# Editing a nanobody against an Amycolatopsis oxidoreductase

Let's begin with the surface our binder covers: a patch of helices, loops and short stretches of strand, where hydrophobic side chains mix with arginines. It belongs to a deazaflavin-dependent oxidoreductase of the nitroreductase family, from Amycolatopsis, and our sequence may be just one domain of that protein.

Here is the target: MDVRAMNAEMTAKLIDAPAEPPPEGGYALRVVETRGRRTGEPRRVPLAVVARDGGQYLVSPVRDRDWVENLLATPECALLSDGRREECRADPAGGGEAAGVVAAYLAAMSVPWAIRAFPVPQDATPAQILEHLPGMAVFRLSTVDTR

And here is the starting nanobody: QVQLVESGGGLVQAGGSLRLSCAASGRPVSSFDMGWFRQAQGKEREFVATIVGSDGRTYYTNSVKGRFTISRDDATNTVYLQMNSLKPEDTAIYYCAAWKAPPDVEVTGPGVKMYWGQGTQVTVSS

Modelled complex:
Amino acid sequence: MDVRAMNAEMTAKLIDAPAEPPPEGGYALRVVETRGRRTGEPRRVPLAVVARDGGQYLVSPVRDRDWVENLLATPECALLSDGRREECRADPAGGGEAAGVVAAYLAAMSVPWAIRAFPVPQDATPAQILEHLPGMAVFRLSTVDTR
Amino acid sequence: QVQLVESGGGLVQAGGSLRLSCAASGRPVSSFDMGWFRQAQGKEREFVATIVGSDGRTYYTNSVKGRFTISRDDATNTVYLQMNSLKPEDTAIYYCAAWKAPPDVEVTGPGVKMYWGQGTQVTVSS
Repeated sequence: MDVRAMNAEMTAKLIDAPAEPPPEGGYALRVVETRGRRTGEPRRVPLAVVARDGGQYLVSPVRDRDWVENLLATPECALLSDGRREECRADPAGGGEAAGVVAAYLAAMSVPWAIRAFPVPQDATPAQILEHLPGMAVFRLSTVDTR
Repeated sequence: QVQLVESGGGLVQAGGSLRLSCAASGRPVSSFDMGWFRQAQGKEREFVATIVGSDGRTYYTNSVKGRFTISRDDATNTVYLQMNSLKPEDTAIYYCAAWKAPPDVEVTGPGVKMYWGQGTQVTVSS
């Protein structure tokens, strides 16, 4: 299965779907729009937004994904759903905060190939997750205040 | 191509046990990620358990952890789901599934090609 075709199909489904907020300790699917690191053009990818301790986060099981590199270069991004656009900034998270987000993701994620991609067991301890964080990526999302 | 046939469903009282079997033909089960999904009446099909083809790691949905065990027998080309401490909310049609996990993919929806069995009914009475 072509990865780009799968992402494009899921993107099309999510952009018009109702936007349910992620429950605390759970996730909701959103289309995330980033700027291409090399081209500056918009890039869209369907991702889980994890809610934890009043924050919202993006998680990658591996650091070398295109959307991760795009956000590291240009942290301004948008969440798309229900025909709406929410302007955001994605800042890297680390340490105990990031380990907790990964643990919440693994506990809540119901898509087996998403769980499988992580280099830790589903029931990994915070210490095991911390050990593997350099190979992963976690971003904290914040709303851009445009008054 | 792979064909999957489930068996072992039935009626059981709460607290009881059942073992589901998924006999595969056409391709080795170890060449796929394999799993169990279930669908209760009026609900969407949901993930239950998976076993990774390449290394045998297992994953479970939260509601079945500690009660259900997925396993694989490569010699008989069969995947099993041992279900213990069954509850009425476990009542569903259980489906065996096989898929190739796509590399380097953030796919959270139905884009992965799935091979499905016909399903086997599990009914847990109170």

Residues are numbered sequentially along each chain, with no antibody numbering scheme. Every structure and outcome here is computed from predicted complexes, and none is measured.

The nanobody starts out meeting the target through its three binding loops, CDR1, CDR2 and CDR3, and some framework residues. Each step edits the running best and is compared with it. Edits are always to the binder.

## Step 1

After Thr108 to Ser and Pro110 to Ala, both in CDR3, the predicted interface is plausibly more stable. Thr108 rests against the target's Leu29, whereas the smaller serine just grazes the target's Pro46. Pro110 brushes the target's Met10 and Lys13, and the alanine has no lasting contact.

Around them, the binder's Ala101 trades target Arg116 for Trp113, its Glu106 gains a backbone hydrogen bond to Trp113, and its Val107 meets target Met109. Binder Asp104 loses its salt bridge to target Arg65. The loop may be settling into a closer fit, though we can't credit either edit alone. Both carry forward.

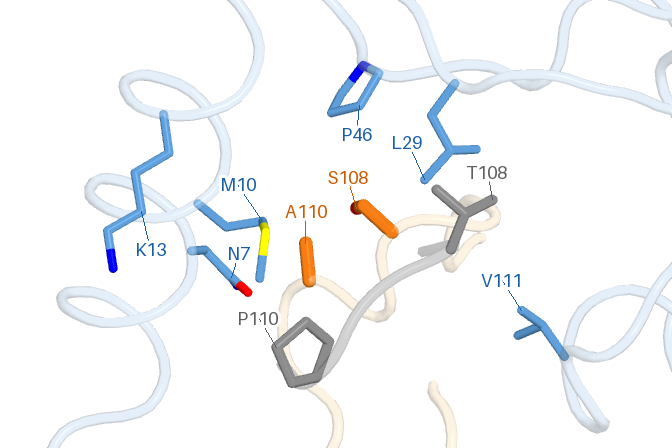
Thr108 to Ser and Pro110 to Ala near the target's Met10, Lys13, Leu29 and Pro46, with old side chains gray, new ones orange and target residues blue. Dashes in these pictures mark polar contacts in a single prediction; some don't hold up in repeat predictions, and the text doesn't count them.

## Step 2

When Ala110 goes to Gly, the hold on the target is predicted to weaken sharply. The alanine has no steady partner and the glycine only skims the target's Glu9, so contacts don't explain this. Glycine allows more backbone freedom than alanine or proline, and perhaps it loosens CDR3. We keep alanine.

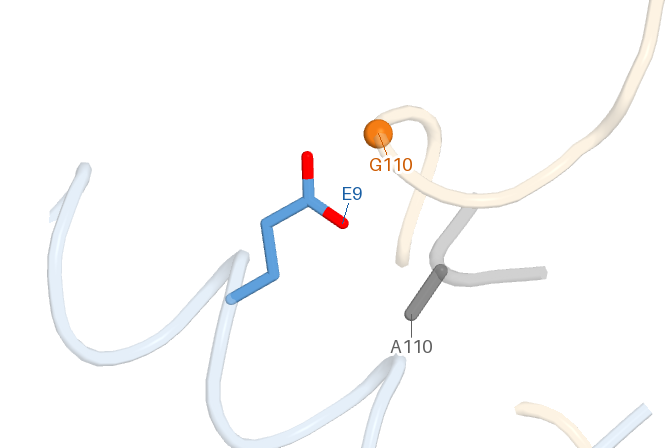
Ala110 to Gly near the target's Glu9, with the old binder laid onto the new pose.

## Step 3

With Tyr59 to His, in CDR2, the variant is expected to associate more readily than the running best. The tyrosine lies against the target's Ile115, Arg116 and Gln122, and histidine keeps Ile115 and Gln122. Over in CDR3, Val107 gains a backbone hydrogen bond to target Trp113, while Ala101 eases away from Trp113 and Glu106 from target Leu47. A smaller, polar ring may sit more comfortably here. His59 joins the running best.

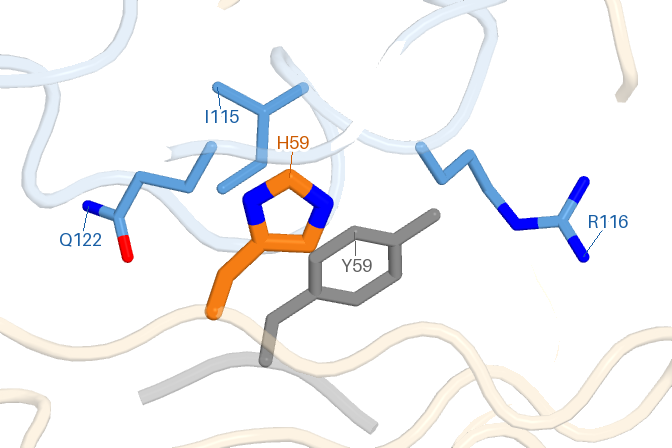
Tyr59 to His beside the target's Ile115, Arg116 and Gln122.

## Step 4

Let's talk about Val105 to Ile with Val112 to Pro. Together they are predicted to hurt binding badly. Both of these CDR3 valines lean on the target's Trp113, and the variant can't be placed reliably, so we have no new contacts to read. Isoleucine adds bulk, while proline constrains the backbone and removes its amide hydrogen. Either could disturb the fit, and we keep neither.

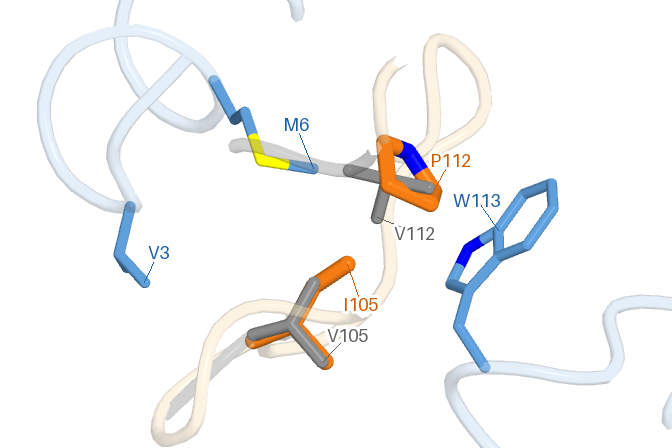
Val105 to Ile and Val112 to Pro with the target's Val3, Met6 and Trp113.

## Step 5

Next, Pro103 to His is expected to weaken the complex. Old and new side chains alike make only glancing contact with the target's Arg65, so the interface offers no clear reason. Proline may be helping CDR3 hold its shape, and it stays.

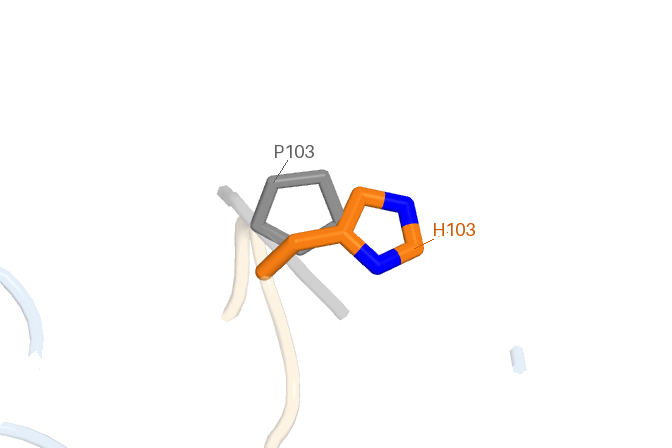
Pro103 to His, with no target residue close enough to be drawn.

## Step 6

A quick look at Ala101 to Leu with Val112 to Asp: the pair seems to hurt predicted binding severely. Ala101 sits at the fringe of the target's Trp113 and Arg116, and Val112 lies against Trp113. The variant has no dependable docked position. Leucine could crowd the site, or aspartate could put a charge where a hydrocarbon suits the tryptophan ring. We can't separate the two, and both are dropped.

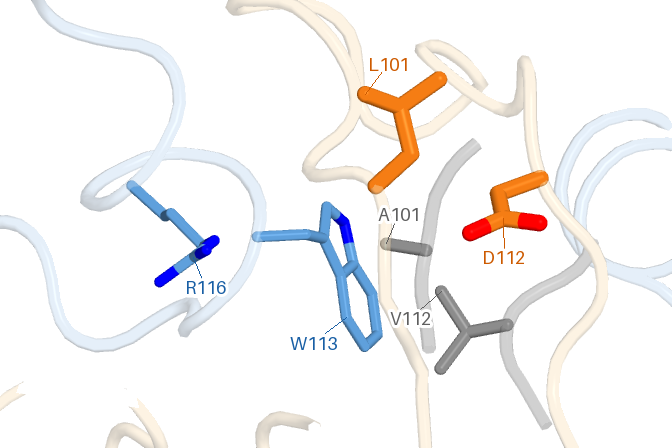
Ala101 to Leu and Val112 to Asp near the target's Trp113 and Arg116.

## Step 7

After Val105 to Ala, the modelled interface is plausibly about as stable as before. Alanine still reaches the target's Trp113, although the binder's Val107 loses its backbone hydrogen bond to that residue. A single methyl group appears to be enough here. With no clear gain, the running best keeps valine.

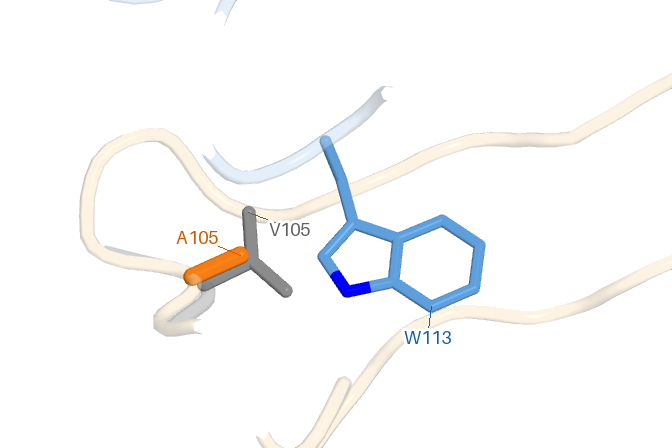
Val105 to Ala beside the target's Trp113.

## Step 8

When Val105 goes to Trp, the grip on the target is predicted to weaken greatly. Valine's contact with the target's Trp113 gives way to a complex with no trustworthy arrangement. Since valine and alanine both fit, the likely trouble is size: a double ring may have nowhere to go. We discard the edit.

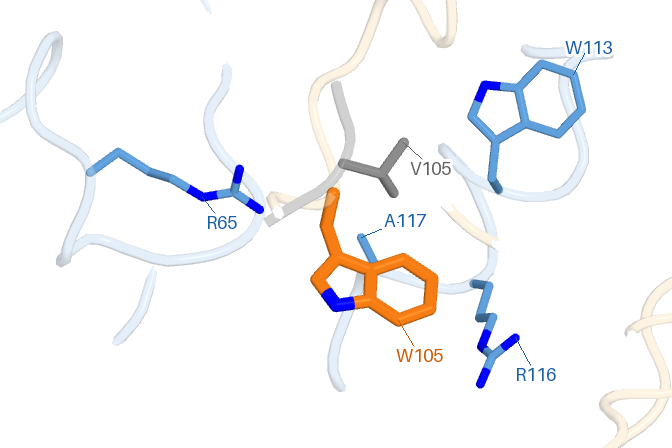
Val105 to Trp among the target's Arg65, Trp113, Arg116 and Ala117.

## Step 9

With Trp99 to Ile and Val105 to Ala, the variant is expected to bind more readily than the running best. Position 99, at the base of CDR3, touches the target's Pro112 before and after, and position 105 keeps the target's Trp113.

Ala105 alone makes little difference in step 7, which points to Ile99, by itself or in combination. The contact partners don't tell us why, but a compact aliphatic group may cover the proline with less crowding. Both edits carry forward.

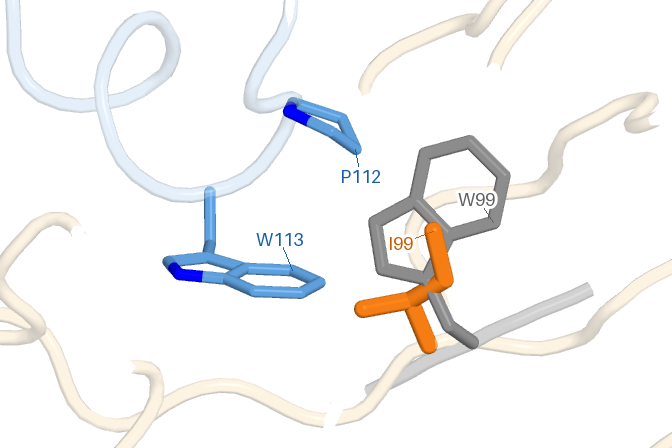
Trp99 to Ile with the target's Pro112 and Trp113.

## Step 10

Let's turn to Arg57 to Pro, in CDR2. It is predicted to do serious harm to binding. The arginine hydrogen-bonds to the target's backbone at Arg116 and Phe118, while proline makes no stable contact. The binder's Ala105 gains a backbone hydrogen bond to target Arg65, apparently too little to compensate. Proline has no donor to offer backbone carbonyls, and it may also distort the loop. Arg57 stays.

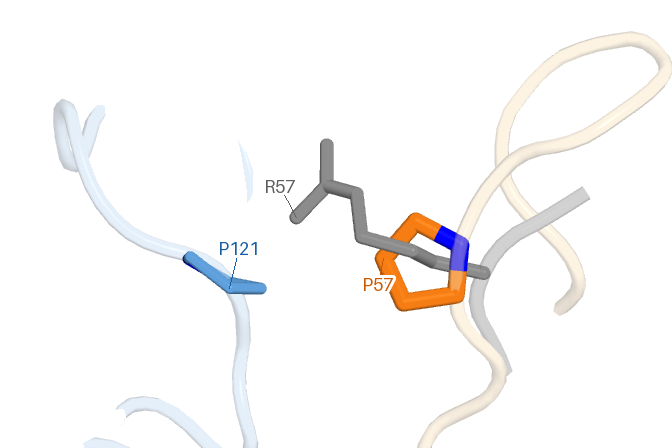
Arg57 to Pro near the target's Pro121, with the old binder laid onto the new pose.

## Step 11

Now, Asp33 to Asn with Ser108 to Arg is expected to weaken the complex greatly. Asp33, in CDR1, forms a salt bridge with the target's Arg116, and Ser108 nestles against the target's Pro46. The variant's placement is uncertain. Asparagine removes the charge that pairs with Arg116, and arginine brings a long, charged chain to a spot occupied by a small one. Either might be responsible, and neither is kept.

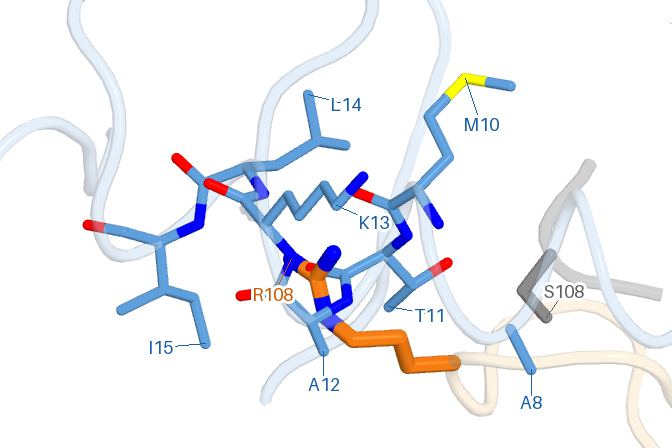
Ser108 to Arg near the target's Met10, Thr11 and Leu14, with the variant laid onto the earlier design's pose.

## Step 12

A quick look at Val112 to Tyr: it seems very damaging to predicted binding. Valine sits against the target's Trp113, and with tyrosine no convincing complex emerges. This edit comes alone, so we can say the position itself is sensitive. Aromatic rings can stack, but this one may be too large for the space. Valine remains.

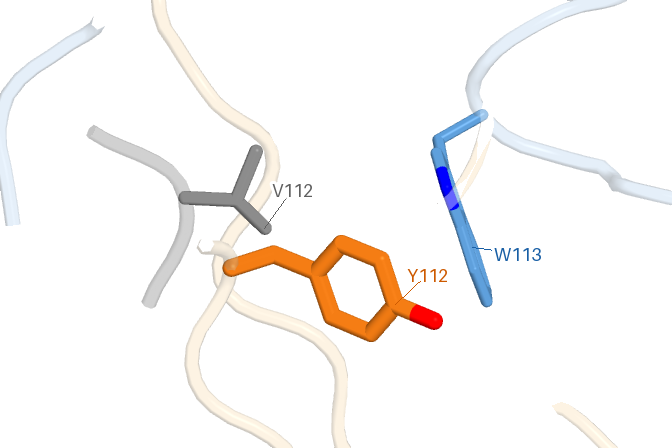
Val112 to Tyr beside the target's Trp113.

## Step 13

After Val107 to Pro and Val112 to Trp, the modelled interface is plausibly far less stable. Val107 fills a hydrophobic patch formed by the target's Leu29, Leu47 and Met109, and Val112 meets the target's Trp113. The variant can't be positioned with confidence. Proline could bend the loop away from that patch, and tryptophan is bulkier still than the tyrosine of step 12. Both edits are set aside.

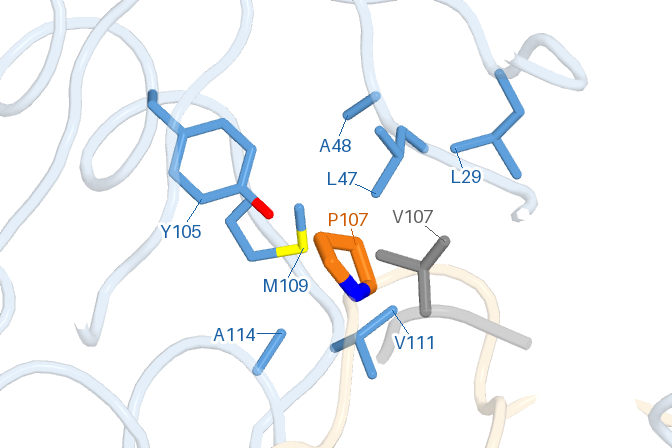
Val107 to Pro among the target's Leu29, Leu47 and Met109.

## Step 14

When Val107 goes to Asp, the association is predicted to weaken drastically. Valine's contacts with the target's Leu29, Leu47 and Met109 give way to an unresolved binding mode. The two side chains are similar in size, so chemistry is the likelier cause: burying a carboxylate among hydrophobic groups strips away its water and offers little in return. We keep valine.

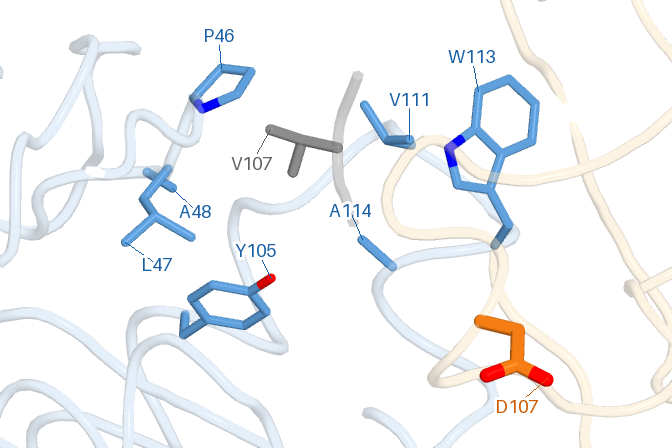
Val107 to Asp near the target's Pro46, Leu47 and Trp113, with the variant laid onto the earlier design's pose.

## Step 15

With Ala105 to Ser and Glu106 to Leu, the variant is expected to associate much less readily than the running best. Ala105 touches the target's Trp113. Glu106 makes a salt bridge to target Arg65, a hydrogen bond to target Trp67 and a backbone hydrogen bond to Trp113. No reliable complex remains to inspect. Leucine can't replace the carboxylate's polar bonds, which makes it the natural suspect, but serine isn't tested alone. Neither carries forward.

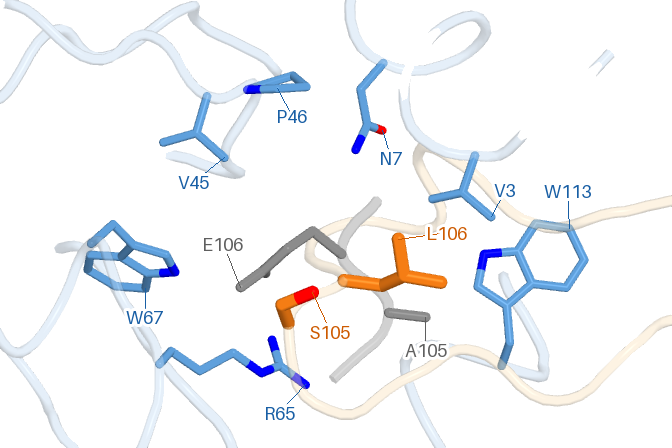
Glu106 to Leu and Ala105 to Ser near the target's Arg65, Trp67 and Trp113.

## Step 16

Let's talk about Val52 to Leu, in CDR2. It is predicted to help binding. Valine only just reaches the target's Arg116, whereas the longer leucine settles against both Ile115 and Arg116, probably filling spare room. The binder also gains contacts from Arg57 to target Pro121, from His59 to target Leu106, and from Ala110 to target Val3. Its Asp33 loses some packing against Arg116 but keeps the salt bridge. Leu52 joins the running best.

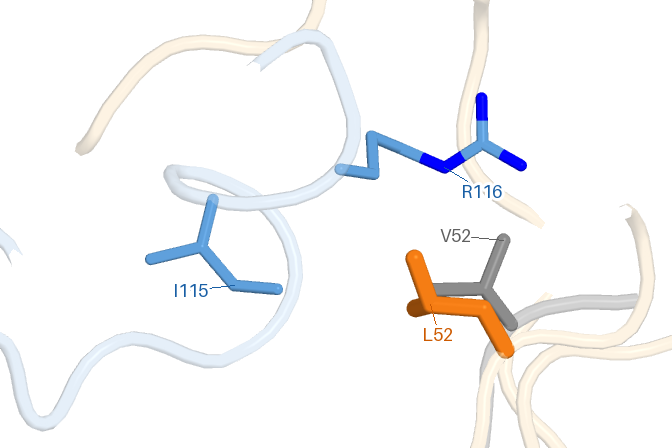
Val52 to Leu beside the target's Ile115 and Arg116.

## Step 17

Note Ala101 to Asp with Ala105 to Phe, a pair expected to weaken the complex greatly. Ala101 lightly touches the target's Trp113 and Arg116. Ala105 lies against Trp113, and its backbone hydrogen-bonds to target Arg65. The variant has no credible placement. Phenylalanine may crowd the site as tryptophan seems to in step 8, though the new charge at 101 could contribute too. We keep both alanines.

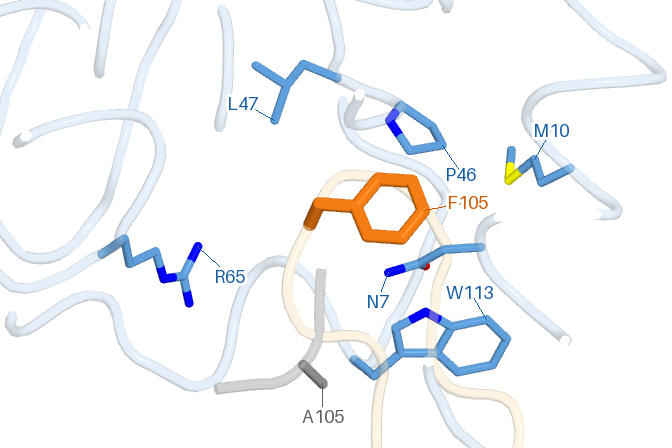
Ala105 to Phe near the target's Leu47, Arg65 and Trp113, with the variant laid onto the earlier design's pose.

## The overall best

The best design comes from step 16. It carries Val52 to Leu, Tyr59 to His, Trp99 to Ile, Val105 to Ala, Thr108 to Ser and Pro110 to Ala. Its interface is modelled with confidence, and its predicted binding is far better than that of the starting nanobody.

Here is its sequence: QVQLVESGGGLVQAGGSLRLSCAASGRPVSSFDMGWFRQAQGKEREFVATILGSDGRTHYTNSVKGRFTISRDDATNTVYLQMNSLKPEDTAIYYCAAIKAPPDAEVSGAGVKMYWGQGTQVTVSS

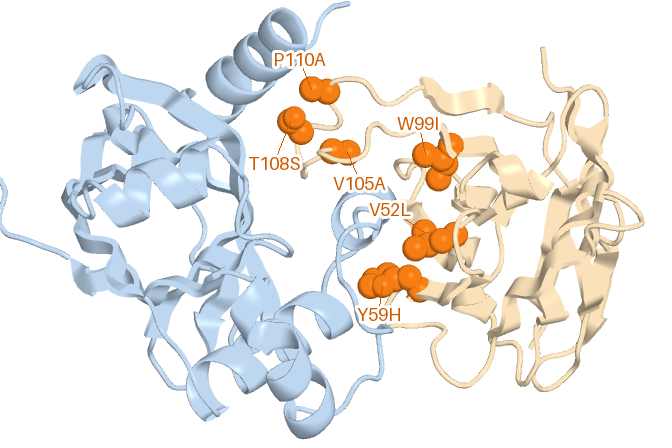
The whole final complex, with the target pale blue, the binder pale orange and the side chains that differ from the start as orange spheres.

## What this target wants

The predictions favor compact hydrophobic side chains in CDR3. The binder's Ala105 and Val112, along with Met114, meet the target's Trp113. Its Ile99 joins Phe47 and Thr50 around target Pro112, and its Val107 occupies the patch of target Leu29, Pro46, Leu47 and Met109. In CDR2, there is room for leucine at 52, against target Ile115 and Arg116.

The favored design also matches polar groups to partners. Binder Asp33 pairs with target Arg116, and binder Glu106 with target Arg65 and Trp67, though both are only tested in paired edits. Arg57 and His59 hydrogen-bond to the target's backbone, His59 also bonds to target Gln122, and the small Ser108 bonds to target Asn7.

Finally, the predictions argue against large aromatic rings at binder positions 105 and 112, a negative charge at 107 and proline at 57. They also discourage glycine at 110 and histidine in place of Pro103, where loop shape may matter more than direct contact.